The target is a DUF3168 domain-containing protein from Chryseobacterium, possibly a single domain of it. The site combines loops and strands with a short stretch of helix, and the binder was a 118-residue nanobody.

Target: MSLTEKFDRKRAAQAGQQDGDSAKDYPKGGTIRYVSFVMLDGKREFFCYADLVRCEFNPEKNEIVLTFRGVASVSLKGQNLLLLYEQFQNQIPRQVICADKRYKDLNSENESFVFEIIIYAI

Starting nanobody: QVQLQESGGGLVQAGGSLRLSCAASGTTYILDNMGWYRQAPGKERELVAGINKGGDTNYADSVKSRFTISRDNAKNTVYLQMNSLKPEDTAVYYCAALQYGEKVDFYWGQGTQVTVSS

A model of the two together, with the target as the first chain:
């Protein structure tokens, strides 16, 4: 499930219980949580939330920087990223999908849009 | 593949109204985001309005309160009600859609002309 689908569902869920909850049951005894980053060309890379030690939102740069201790730093650029930052505080995003920035305006102001993902391996 | 078909364009007097429709075909999914862009001669294509699957909307400032976007998810169809039309609304109106999957796909319609005369 895409990040945009999660945000759309979150706004609808404020009216009550929602079907299409992106949270899937994890196998018992194997409940490791991770987040995937999907590049423009469809390449994917995931990291464990257990390694996420810092999430920084810089409103002047429209940027989120995630620090996965001992593994990588991930830079996300886009618009309306405060919503995404708040989701990371609760480990809600399972997937962040990069989209072509030409199309950023089609989204509502209640949706985060990510048009650049850079992963800096440590 | 997803195809978008617009209808409802035409010539209208200033102060009048038009309703545009855009039906999506070639998919079994309800599209995530649908909307309308417009392009006047010599200008860049610009957003008019967008609507997501859950009904959240986004409007260009120049059309707020005059235009209303809506959608029928069962028909994969988006509508634009355009009221209080002005000559500066004259443009080709393009349906657009965005679908999140393994990556993000974006689709354009062929466009429909809207002409507002004074």
């Amino acid at each position: 499930m895409s990040l945009t689908e999660k945000f759309d569902r979150k706004r609808a869920a404020q009216a009550g219980q929602q079907d299409g909850d992106s949270a899937k049951d994890y196998p018992k005894g194997g409940t490791i949580r991770y987040v995937s980053f999907v590049m423009l060309d469809g390449k994917r890379e995931f990291f464990c939330y257990a390694d996420l030690v810092r999430c920084e939102f810089n409103p002047e740069k429209n940027e989120i920087v995630l620090t996965f201790r001992g593994v990588a730093s991930v830079s996300l650029k886009g618009q309306n990223l405060l919503l995404l930052y708040e989701q990371f505080q609760n480990q809600i995003p399972r997937q962040v999908i990069c989209a072509d920035k030409r199309y950023k305006d089609l989204n509502s102001e209640n949706e985060s849009f990510v048009f650049e993902i850079i992963i800096y391996a440590i | 593949q997803v195809q978008l078909q617009e209808s409802g364009g035409g010539l209208v007097q200033a102060g009048g109204s038009l309703r545009l429709s855009c039906a999506a075909s070639g998919t079994t999914y309800i599209l995530d985001n649908m909307g309308w862009y417009r392009q006047a001669p010599g200008k860049e294509r610009e957003l008019v309005a967008g609507i997501n699957k859950g009904g959240d909307t986004n409007y260009a400032d120049s059309v707020k309160s005059r235009f209303t976007i809506s959608r029928d998810n069962a028909k994969n169809t988006v509508y634009l009600q355009m009221n209080s039309l002005k000559p500066e609304d004259t443009a080709v109106y393009y349906c657009a859609a965005l679908q999140y999957g393994e990556k993000v796909d974006f689709y354009w319609g062929q466009g429909t002309q809207v002409t507002v005369s004074s």

The structures were modeled, so every effect on binding here is a prediction rather than a measurement. Numbering is sequential along each chain. Each variant was built on the incumbent, the best design so far, which initially was the starting nanobody.

The first variant combined G35→V in CDR1 with Y100→V in CDR3. G35 had grazed the target's L106, and Y100 its S2, I97, N107 and F113. The variant was predicted to be a far weaker binder than the incumbent and had no reliable pose. Valine may have been too large for one position and too short for the other.

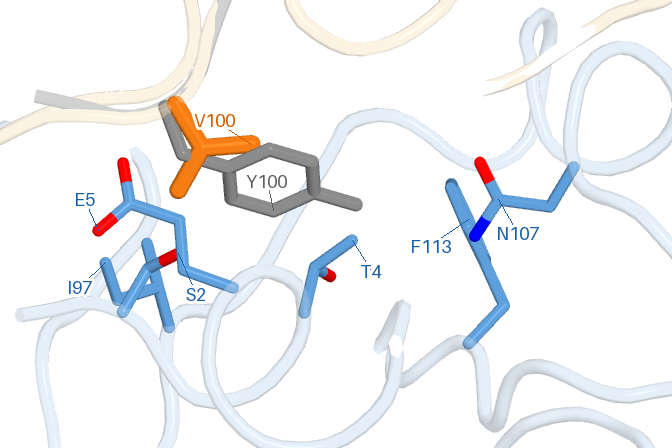
Y100→V laid onto the earlier pose near target I97, N107 and F113, with the old side chain gray, the new one orange and target residues blue. Each close-up shows one of several predicted models, with close polar atoms joined by dashes; a bond that most other predictions lack is treated as absent in the text.

Next came G35→W, again beside the target's L106, with F106→M in CDR3, where the phenylalanine had rested against the target's Y103. This binder was expected to bind far less avidly, and its placement was uncertain. Tryptophan probably needed more room than glycine had left, while methionine gave up a ring-to-ring contact.

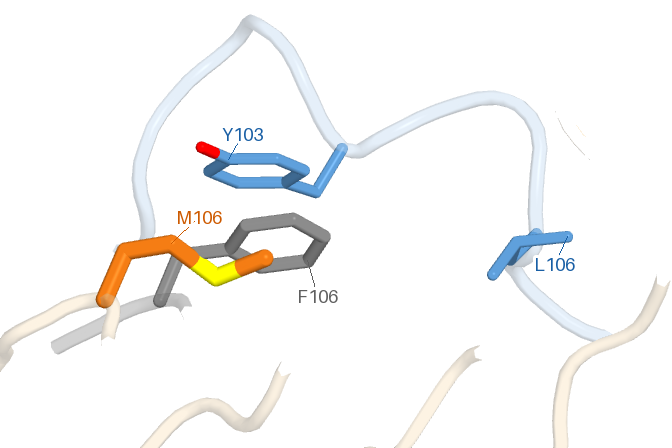
F106→M with target Y103 and L106.

Y100→D and E102→M changed the lightly touching tyrosine and a CDR3 residue whose backbone hydrogen-bonded to the target's R44. Their predicted effect was to weaken binding greatly, with no dependable pose. Methionine can make the same backbone bond, so I would suspect the charge changes or the missing ring.

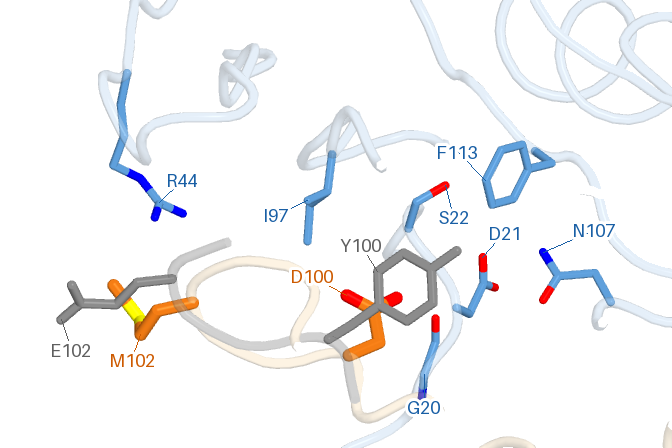
Y100→D and E102→M with target R44, I97, N107 and F113.

N52→S in CDR2 was paired with Y100→P. N52 had leaned on the target's E111 and hydrogen-bonded to it. Afterward, the modeled binder held on far more loosely and found no settled position. Serine may have fallen short of E111, and proline could have distorted CDR3.

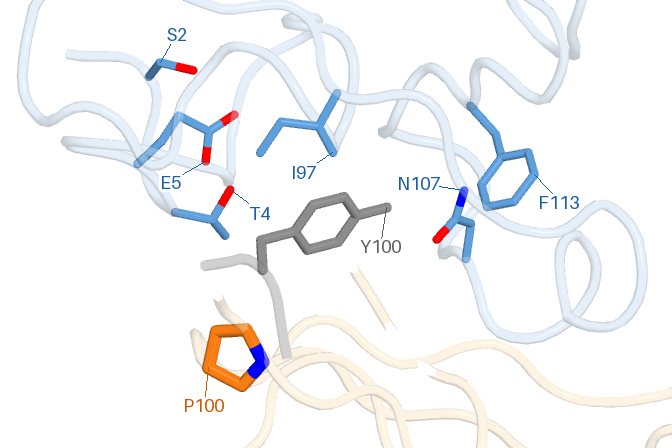
Y100→P with target I97, N107 and F113.

G35→D came with D56→W, at a CDR2 position that had brushed the target's S108 and N110. This variant was a weaker predicted binder and docked differently. D35 formed a salt bridge with the target's R102 and both hydrogen-bonded to and rested on its Y103, while W56 lay against its I97. These attractive contacts apparently did not repay the loss of the original arrangement.

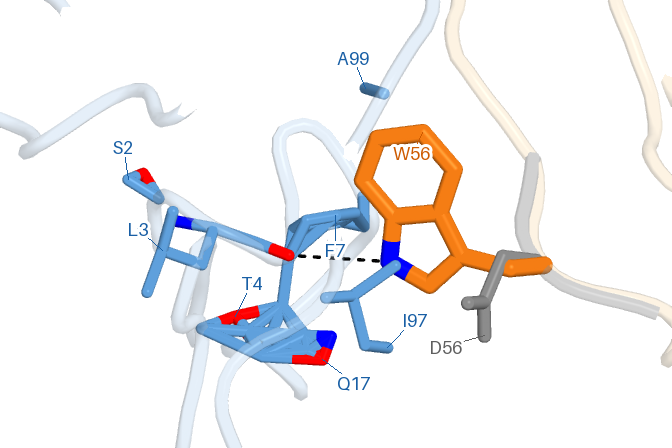
D56→W, with the old binder laid onto the new pose, near target L3, F7, I97 and A99.

G50→N altered a CDR2 glycine that skimmed the target's L106, and Y100→D again replaced the tyrosine near the target's I97. The binder was expected to bind much less avidly, with no credible pose. Both substitutions put polar groups near hydrophobic side chains, which may have been costly.

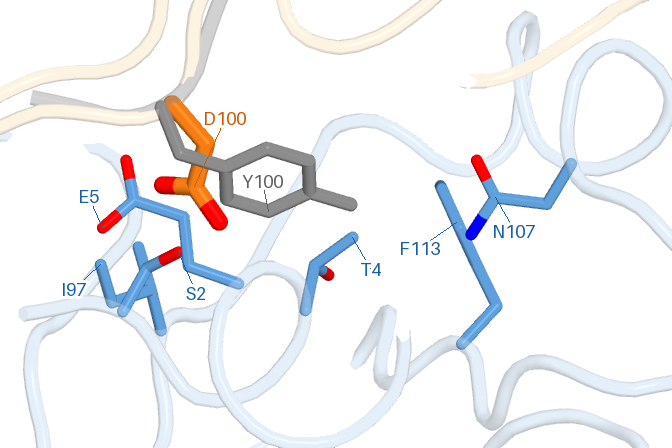
Y100→D laid onto the earlier pose near target I97, N107 and F113.

N52→R and F106→W enlarged the residues that met the target's E111 and Y103, respectively. The computed effect was a severe weakening, and the complex could not be modeled with confidence. Arginine complements glutamate in charge, but either new side chain may have been too big.

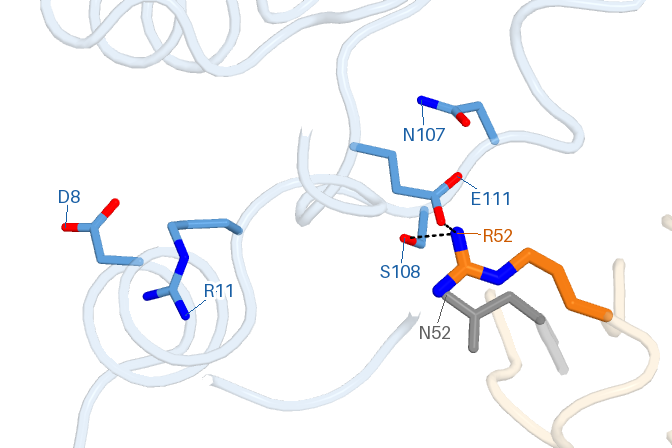
N52→R with target D8, R11, N107, S108 and E111.

L98→V shortened a CDR3 residue that lay against the target's L106, and Y100→S removed the ring near the target's I97. The binder was predicted to hold on far more loosely, without a clear pose. Both changes plausibly left hydrophobic surface uncovered.

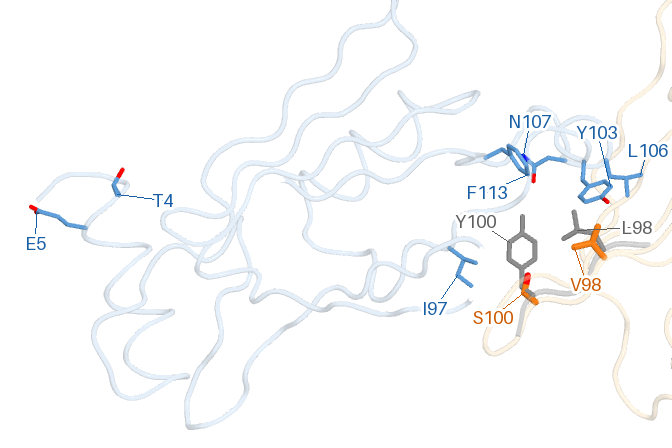
Y100→S and L98→V with target I97, Y103, L106 and F113.

G35→D, beside the target's L106, was then paired with T57→S in CDR2, where the threonine had only grazed the target's S108. This was a far weaker predicted binder with no trustworthy placement. Threonine to serine is a mild change, so a charge next to L106 seemed the likelier cause.

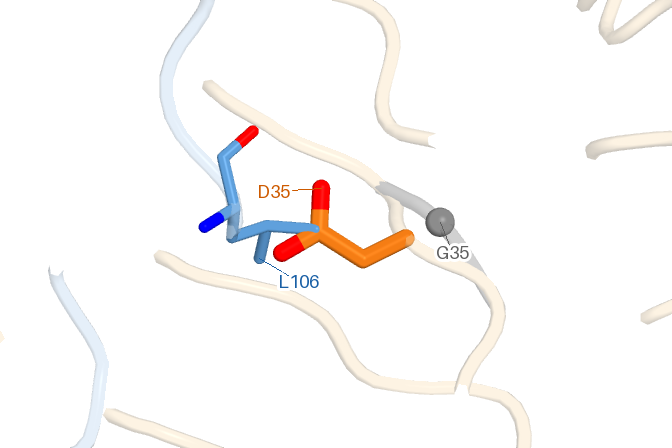
G35→D laid onto the earlier pose beside target L106.

N58→Y in CDR2 accompanied Y100→P. N58 had hydrogen-bonded to the target's backbone at D105 and N107 and touched its S108. The binder was expected to bind far less avidly, and no convincing pose emerged. Every variant lacking Y100 had fared this way, so the result said little about tyrosine at 58.

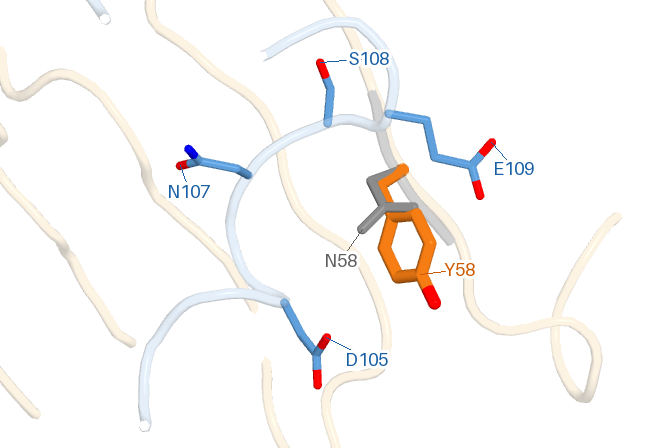
N58→Y laid onto the earlier pose near target D105, N107, S108 and E109.

N52→E and F106→L again changed the partners of the target's E111 and Y103. Their modeled effect was to weaken binding sharply, leaving the pose unresolved. A glutamate facing E111 would probably be repelled, though the leucine may have contributed too.

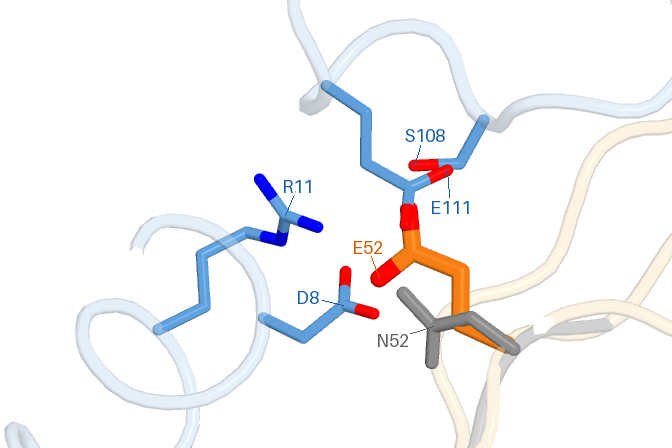
N52→E with target D8, R11, S108 and E111.

N58→F replaced the asparagine bonded to the target's backbone, and G101→W replaced a CDR3 glycine in faint contact with the target's I97. The binder was predicted to hold on more tightly and became the incumbent. In a shifted pose, F58 lay across the target's L106, N107 and S108, while W101 still only grazed I97. The binder's N33 traded its hydrogen bond to the target's N107 for one to the L106 backbone, and framework Y37 moved against L106. Better enclosure of that leucine was the likely benefit.

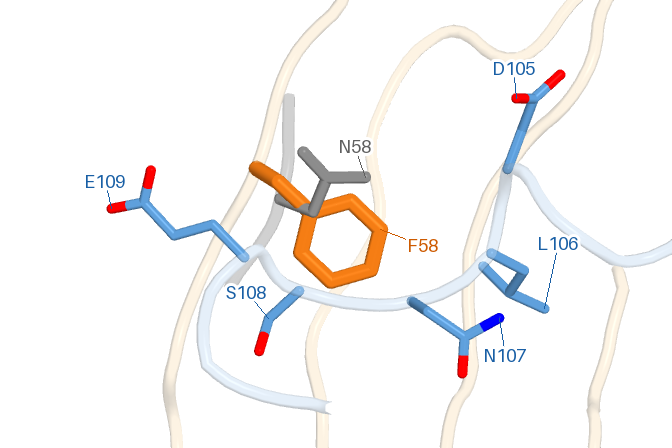
N58→F with target D105, L106, N107, S108 and E109.

L31→I changed a CDR1 residue with no lasting target contact, and W101→S replaced the newly added tryptophan near the target's I97. This variant was a stronger predicted binder and took over as incumbent. I31 stayed off the target and S101 merely brushed I97, so the contacts did not explain the gain. The tryptophan, however, appeared dispensable.

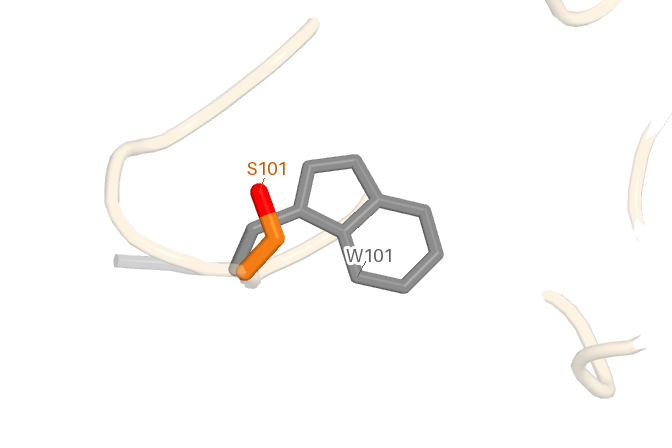
W101→S, with the old binder laid onto the new pose and no target residue close enough to draw.

Y29→L changed another CDR1 residue without steady contact, while F58→N removed the ring lying over the target's L106, N107 and S108. The binder was expected to bind less avidly than the incumbent. L29 stayed clear, and N58 regained the hydrogen bond to the target's D105 backbone. The binder's N33 and L47 gained packing against the target's L106, but Y37's contact and N33's bond to the L106 backbone disappeared. That reversal suggested F58 supported the improved arrangement, although Y29→L could also have mattered.

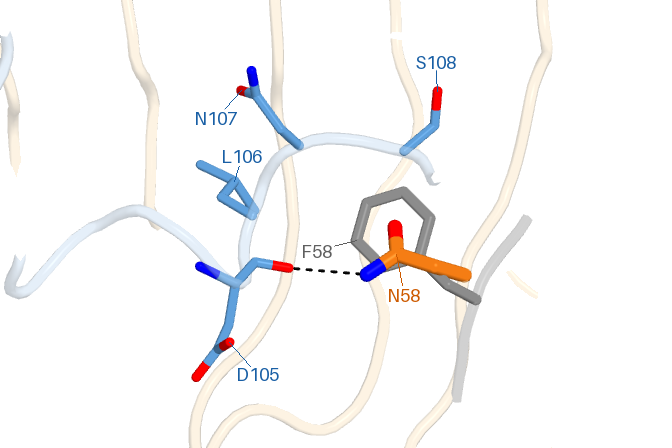
F58→N with target D105, L106, N107 and S108.

V104→A and F106→V trimmed CDR3. V104 had sat against the target's I97 and A99, and F106 by then against its Y103 and L106. The predicted effect was to strengthen binding, and both substitutions were carried forward. A104 kept the A99 contact and V106 the Y103 contact. The binder's K103 also reached the target's D41 and G42, and framework W108 met the target's Y103. Smaller side chains may have let these neighbors settle closer, but neither substitution was tested alone.

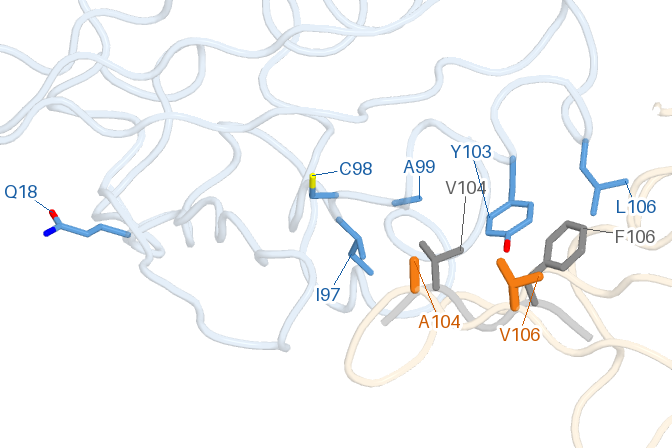
V104→A and F106→V with target I97, C98, A99, Y103 and L106.

D56→H replaced an aspartate that now hydrogen-bonded to the target's N110, and A97→L enlarged a CDR3 residue at the fringe of the target's L106. The modeled binder held on more loosely than the incumbent. The pose shifted, H56 rested on the target's S108 instead, and L97 still made only glancing contact with L106. The variant seemed to surrender a hydrogen bond for little extra packing.

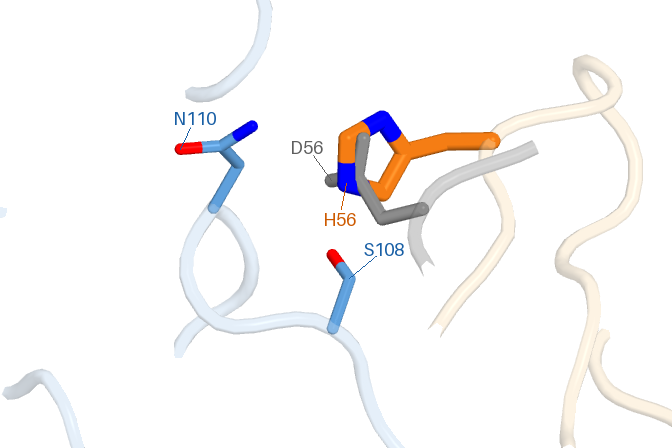
D56→H with target S108 and N110.

Y29→F, at the noncontacting CDR1 position, was combined with K103→T, where the lysine had lain against the target's D41 and G42. This variant was a weaker predicted binder. F29 remained off the target, and T103 only skimmed its V38, M39, L40, G42 and I97. Threonine probably lacked lysine's reach, and it also removed a positive charge near D41.

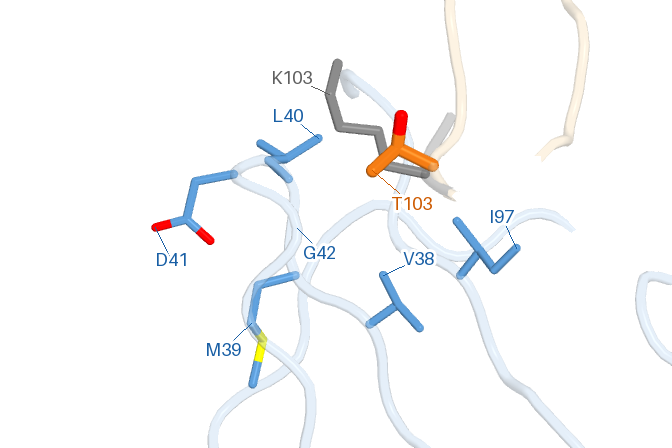
K103→T with target V38, M39, L40, D41, G42 and I97.

The best design therefore carried L31→I, N58→F, G101→S, V104→A and F106→V. It was predicted to bind far better than the starting nanobody, with a confidently modeled interface.

Final nanobody: QVQLQESGGGLVQAGGSLRLSCAASGTTYIIDNMGWYRQAPGKERELVAGINKGGDTFYADSVKSRFTISRDNAKNTVYLQMNSLKPEDTAVYYCAALQYSEKADVYWGQGTQVTVSS

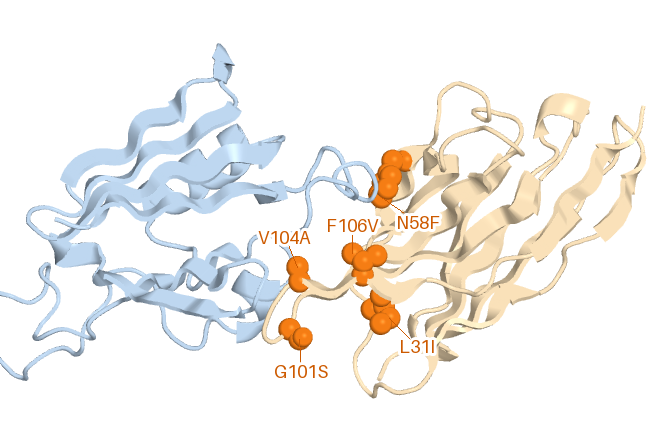
The whole final complex, with the target pale blue, the binder pale orange and side chains that differ from the start as orange spheres.

The predictions favored a binder that enclosed the target's L106 with hydrophobic side chains at Y37, L47 and F58, while N33 hydrogen-bonded to that leucine's backbone. The neighboring polar stretch suited compact hydrogen-bonding partners, with the binder's N33 and N52 meeting the target's E111, and D56 meeting its N110.

In CDR3, the models favored keeping Y100, which ended up against the target's L3 and I97, and a long lysine at 103 beside the target's D41 and G42, with the E102 backbone bonded to the target's R44. Small hydrophobic residues at binder positions 104 and 106 suited the target's A99 and Y103, the latter also covered by the binder's W108.

The predictions argued against replacing the binder's Y100 or N52, or adding bulk or charge at its G35 and G50. Since the substitutions always came in pairs, the warnings that recurred with different partners, at 35, 52 and 100, were the best supported.